Side-chain swaps in a minibinder against a phage protein

Target, a phage protein: MHLKLNDEDLNYLVNISKEILEQYNIKLDETCKGDINITSCNSEYFFTLSYFLKPGKATINFRECRYNYSLLRLNLNDGFHKNSNNEKIRGNRINIFSENEFIQKADGATHMKAYPLPYNIFDDSSDFVKQLFTLLEYTKTNHNDNIKIETNLFMSW

Starting minibinder: MAVDLLKLSREEKYELAVSLYRKHPGFTFEEYLKILEKEVFGSPVSDLSKEERIAAVSFLHEFFRLVNKARGLSSFDDDDDDDD

The predicted pose of the binder on its target:
Amino acid sequence: MHLKLNDEDLNYLVNISKEILEQYNIKLDETCKGDINITSCNSEYFFTLSYFLKPGKATINFRECRYNYSLLRLNLNDGFHKNSNNEKIRGNRINIFSENEFIQKADGATHMKAYPLPYNIFDDSSDFVKQLFTLLEYTKTNHNDNIKIETNLFMSW
Amino acid sequence: MAVDLLKLSREEKYELAVSLYRKHPGFTFEEYLKILEKEVFGSPVSDLSKEERIAAVSFLHEFFRLVNKARGLSSFDDDDDDDD
Repeated sequence: MHLKLNDEDLNYLVNISKEILEQYNIKLDETCKGDINITSCNSEYFFTLSYFLKPGKATINFRECRYNYSLLRLNLNDGFHKNSNNEKIRGNRINIFSENEFIQKADGATHMKAYPLPYNIFDDSSDFVKQLFTLLEYTKTNHNDNIKIETNLFMSW
Repeated sequence: MAVDLLKLSREEKYELAVSLYRKHPGFTFEEYLKILEKEVFGSPVSDLSKEERIAAVSFLHEFFRLVNKARGLSSFDDDDDDDD
């Protein structure tokens, strides 16, 4: 197996202007998950932002649709990821597509490197909503006010 | 728009997607996009009206999910469980 994308492709795909065209309603309750369709503004590239939220854990995964590779993944939990240099990145972290990780791990599958939060514009926060919109900013994605967040009133008492 | 996606039911859109995949099971992403623009959208996605573009983008995402699943590329989280 070989990678069909490289680090230059990652840099390009993360940084092109993107938008969300469809409306989404995210209901914050004990467990929620969903997919958000994202397209580049020139309509040549397509992405899916997948989220999963449960007590004590949140995952936000940004992947491209051509080959279905994850490009960026936020893991907001108390676990860890072991990078190819044997460094363990524990706690809130961002995983980023990396050719070097694929080459060094040599398992035919692993292609992401973990970095602890804070990282770039990502604060060290377990707030799912904050991190969701930060990831949209990081990927140059205009949400066009198409994401509505609904808080469970019972939980907000 | 060559196919009026705004008037098709969810099932009709799915059947259209399956038909296009079965007719061209080995196409690249670029080849699929060109066929969708020619035979379904009637123009490049960027040239569609706002309402038509939203429908086309929605159809395109569902189509690629179908293609990726059919090719065994349905997992997006190959390292999703990094709490090892």

All structures and binding outcomes here were computed, and none was measured experimentally.

(1) V57W lowered predicted affinity relative to the starting design. In binder helix 3, valine had rested against target L21 and T39. Tryptophan also reached target S43 and F46, but binder V45 lost its contact with S43, suggesting that the bulky ring crowded the site.

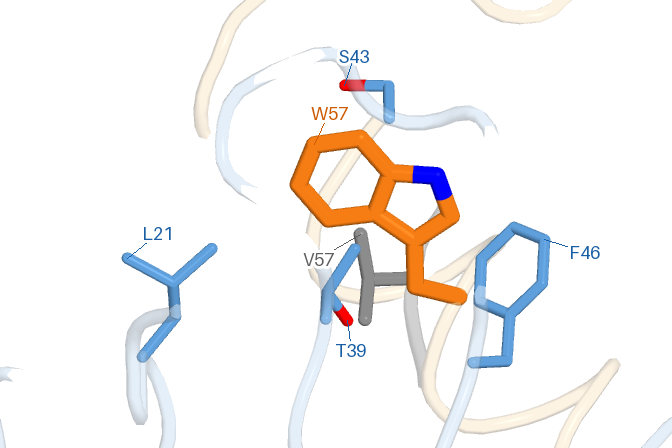
V57W beside target L21, T39, S43 and F46, with the old side chain gray, the new one orange and target residues blue. The close-ups each come from a single predicted structure, whose polar contacts are dashed; the text follows the consensus of the predictions, so the two can differ.

(2) F29E, I54V, D82N and D83F together gave a predicted loss. In helix 2, E29 formed a salt bridge with target R66 but gave up phenylalanine's packing against F46. V54 settled against target L21, while in the acidic tail N82 engaged target F80 and F83 lay against target residues 77–79. Uncovering F46 may have outweighed these additions, though no swap was isolated.

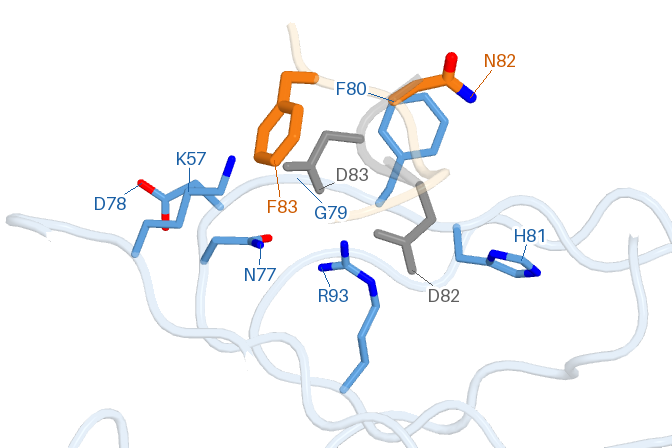
D82N and D83F near target N77, D78, G79 and F80.

(3) D80Y left predicted affinity about the same. The tail aspartate had only grazed target R73 and N75, and tyrosine leaned on G79 instead, with no evident benefit.

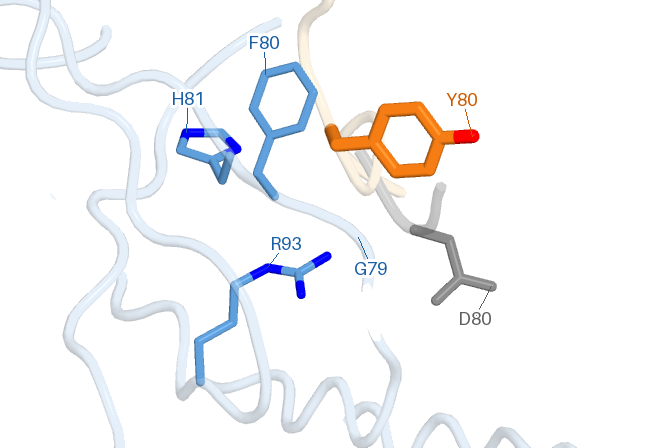
D80Y near target G79, F80 and H81, with the old binder overlaid on the new pose.

(4) L60F was predicted to weaken binding. Both side chains packed from helix 3 against target F46, and binder D77 gained a backbone hydrogen bond to target R73. The contacts did not explain the loss, although the larger, rigid ring may have fitted less well.

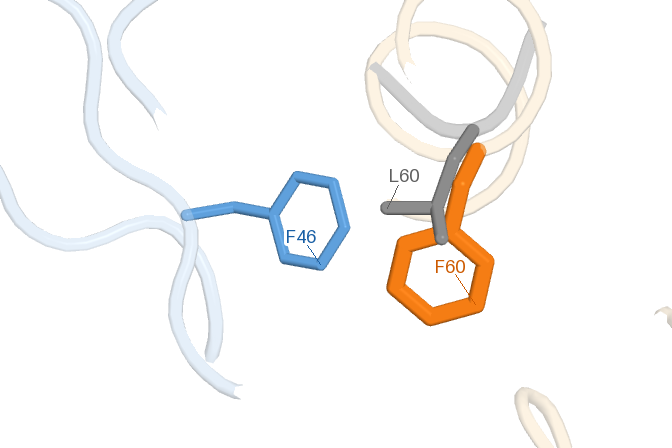
L60F beside target F46.

(5) D84E made no appreciable difference to predicted binding. The longer terminal residue packed against target F80, formed a salt bridge with K88 and hydrogen-bonded through its backbone to R90. Elsewhere, binder R65 paired with target D35, while binder N68 lost its hydrogen bond to the target C65 backbone.

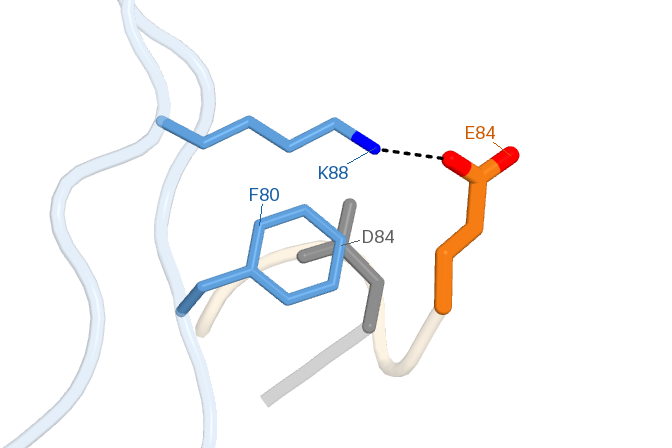
D84E near target F80 and K88, with the old binder overlaid on the new pose.

(6) The variant with R53N, V57H, S58N and D83K scored below the current lead, still the starting design. N53 lost arginine's salt bridge with target E19 and most of its contact with L21. H57 put a polar ring against target L21 and T39, N58 moved its hydrogen bond from target E22 to N37, and K83 remained peripheral. Binder H61 also lost its bond to the target F47 backbone. A looser helix 3 was a plausible cause.

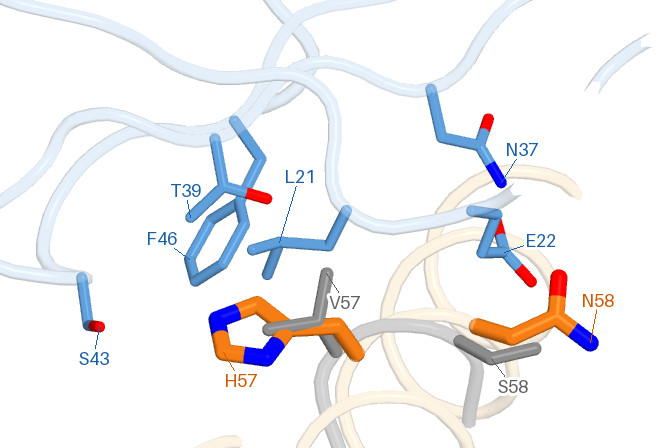
V57H and S58N near target L21, E22, N37 and T39.

(7) R53P, H61Y, F64Y and D83G produced a large predicted loss. No reliable bound arrangement emerged, so the new contacts were unknown. R53 had paired with target E19, and H61 had hydrogen-bonded to the backbone of target I38 and F47, whereas F64 and D83 had made only glancing contact. Proline may have distorted helix 3, or tyrosine may have been unable to reproduce histidine's bonds.

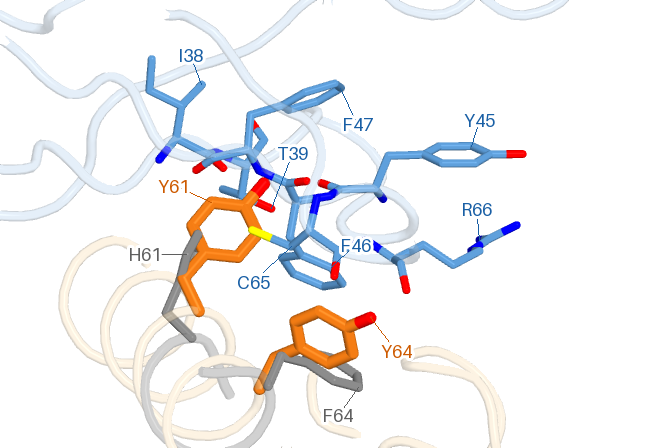
H61Y and F64Y near target I38, F46, F47 and C65, with the variant overlaid on the earlier design's pose.

(8) R53K was expected to enhance affinity, and the variant became the current lead. Like arginine, lysine offered a positive charge to target E19 and a hydrocarbon stem to L21. Binder L73 lost a backbone hydrogen bond to target N68. Nothing in these contacts accounted for the gain, though the slimmer side chain may have fitted more easily.

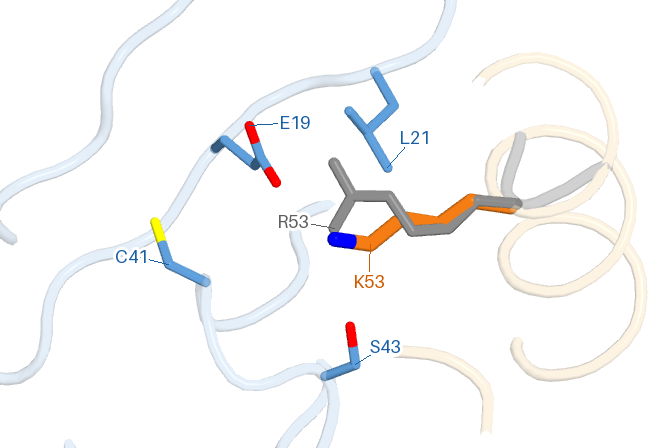
R53K beside target E19 and L21.

(9) With I35L, predicted affinity was essentially unchanged, and the swap was not kept. Neither side chain at this helix 2 position made lasting contact with the target, although the backbone bond from binder L73 to target N68 returned.

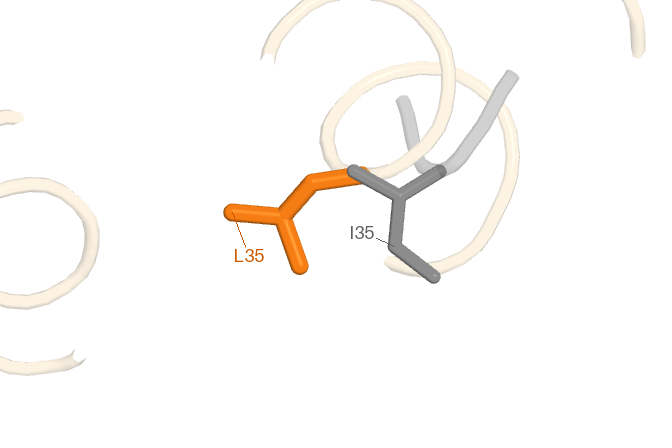
I35L, with no target residue near enough to be drawn.

(10) D79E scored level with the current lead and was set aside. The tail aspartate had formed a salt bridge with target R73 and packed against H81, whereas glutamate only brushed R73. Those contacts apparently contributed little in this background.

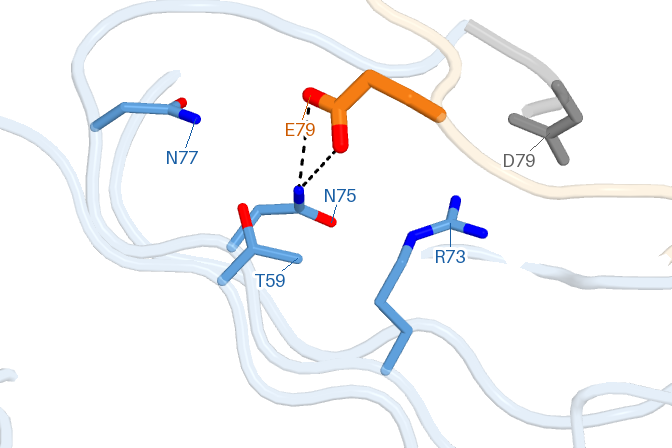
D79E near target R73, N75 and N77, with the old binder overlaid on the new pose.

(11) L73A had no clear effect on predicted binding. In the loop after helix 3, both leucine and alanine merely skimmed target N68, so trimming the side chain probably removed little. Elsewhere, binder F64 picked up contacts with target F46 and C65, while binder F29 lost F46.

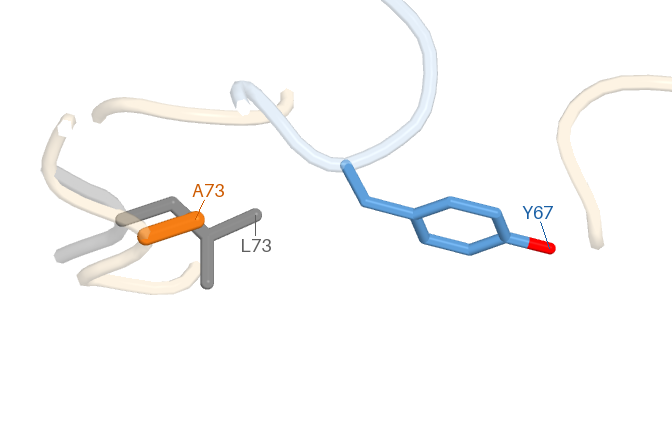
L73A near target Y67.

(12) F29P gave a predicted gain and joined R53K in the current lead. Phenylalanine had packed against target F46 and R66; proline lay against R66 and Y67, and binder L33 now met F46. Binder L73 regained its backbone bond to target N68, while binder S58 lost its bond to target E22. The compact ring may have let helix 2 seat more closely while a neighbor covered F46.

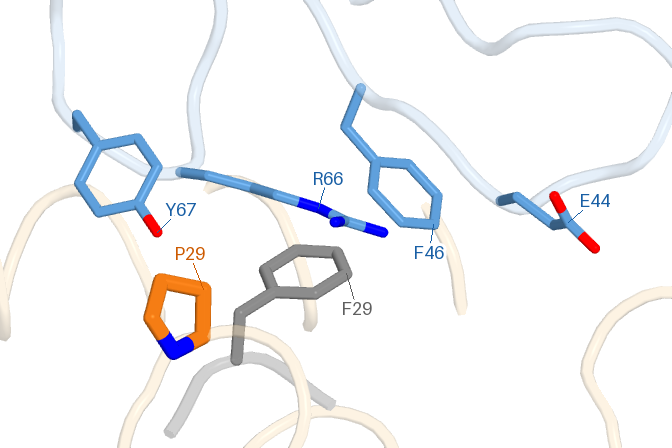
F29P among target E44, F46, R66 and Y67.

(13) Predicted affinity held roughly steady with D82E, which was not retained. The swap preserved the negative charge but loosened contact with target F80, suggesting that this tail contact mattered little.

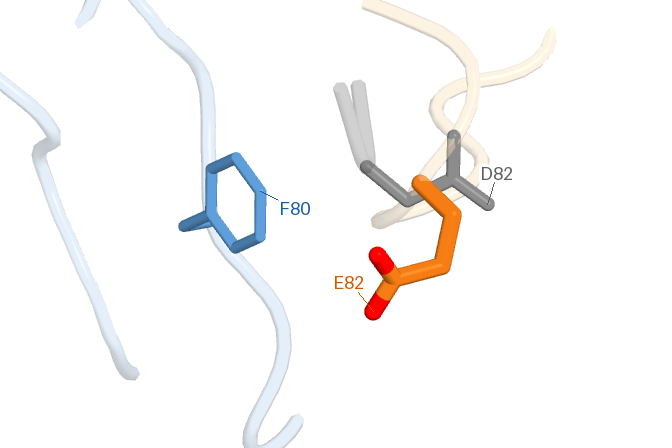
D82E beside target F80.

(14) D81W was likewise neutral in the predictions and was dropped. Aspartate had hardly reached target F80, and tryptophan packed against N61 instead. A large aromatic group in the tail thus found a new contact without an apparent advantage.

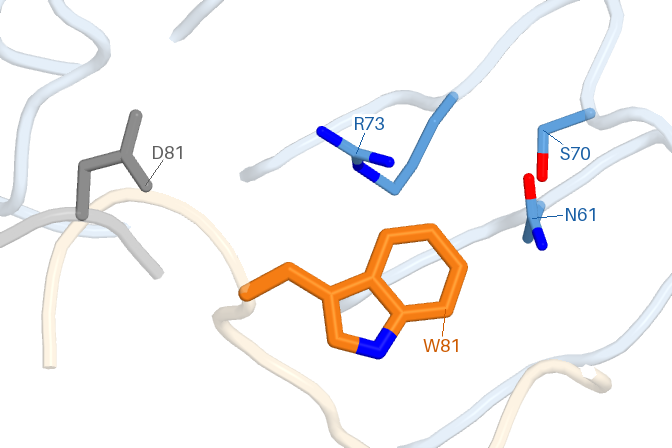
D81W near target N61, S70 and R73, with the old binder overlaid on the new pose.

(15) L33H, L60I, L73Y and D79E were together predicted to strengthen binding, and all were carried into the current lead. H33 kept contact with target F46 and added E44, while I60 maintained aliphatic packing against F46. Y73 replaced a backbone bond to target N68 with packing against K4 and Y67. E79 formed a salt bridge with target R73 and a hydrogen bond to N75. Binder E37 came close to target E44, a potentially repulsive pairing. Broader coverage may have helped, but no single swap could be credited, and D79E alone had been neutral in an earlier background.

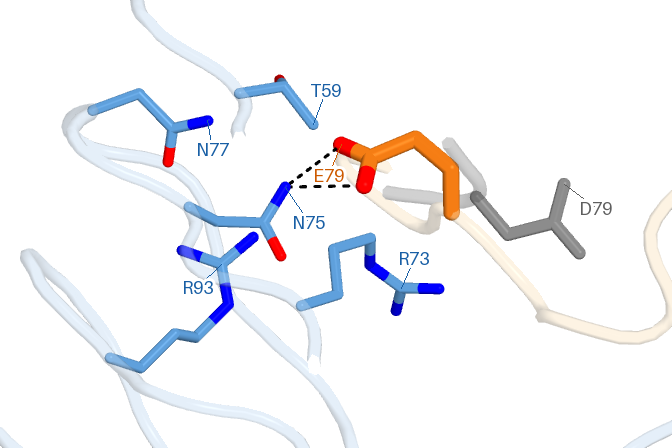
D79E near target R73, N75 and N77.

(16) Predicted affinity was far lower with P29V, F64I, Y73W and F76Q. V29 retained target R66 but lost Y67, and W73 barely reached the K4 and Y67 surface that tyrosine had covered. I64 added target F46 to its C65 contact. In the loop, Q76 kept target Y69 and hydrogen-bonded to the backbone of Y67 and N68, but lost phenylalanine's packing against M1 and its backbone bond to H111. The new polar bonds may have been poor compensation for lost packing around target Y67 and M1.

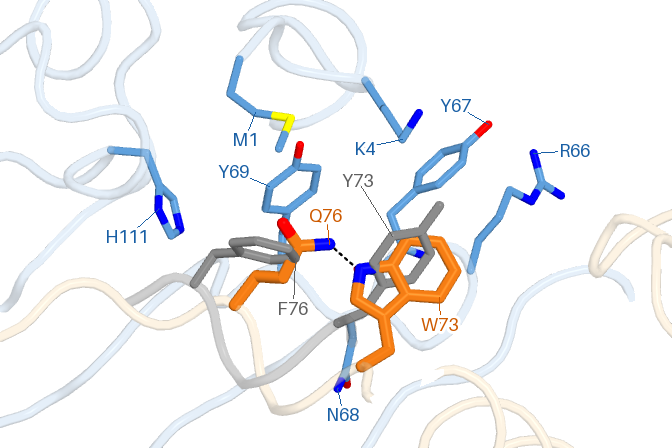
Y73W and F76Q near target M1, K4, Y67, Y69 and H111.

The best design overall was variant 15, carrying F29P, L33H, R53K, L60I, L73Y and D79E. Its predicted affinity was far higher than that of the starting design, and its interface was modelled with confidence.

Final minibinder: MAVDLLKLSREEKYELAVSLYRKHPGFTPEEYHKILEKEVFGSPVSDLSKEEKIAAVSFIHEFFRLVNKARGYSSFDDEDDDDD

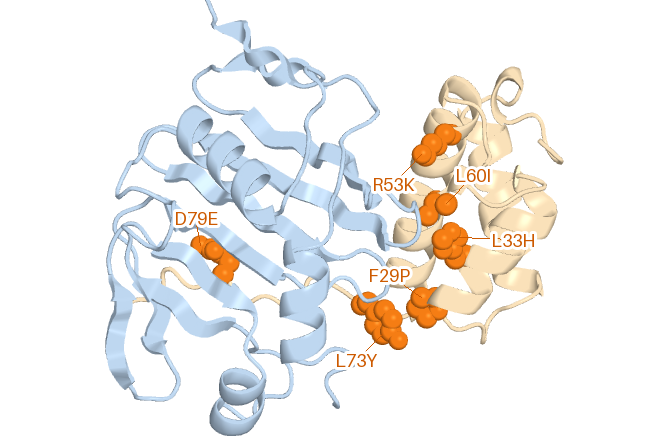
The final complex, with the target pale blue, the binder pale orange and side chains differing from the start as orange spheres.

Against this target, the predictions favored modestly sized side chains along helix 3: lysine at binder position 53 against target L21, valine at 57 against T39, and an aliphatic residue at 60 against F46. Binder H61 anchored this helix in the model by bonding to the target I38 and F47 backbone. On helix 2, the favored design had proline at 29 against target R66 and Y67, histidine at 33 over E44 and F46, and E30 and K34 pairing with target R66 and E44, respectively. Its loop placed aromatic Y73 against target K4 and Y67, and F76 against M1 and Y69, although neither ring's contribution was isolated. The acidic tail complemented target K57, R73 and R93, but single swaps there made little predicted difference. The predictions argued against large aromatic rings at binder positions 57 and 60 and, less certainly because the swaps came in groups, against proline at 53, replacing H61 or giving up the loop's aromatic packing.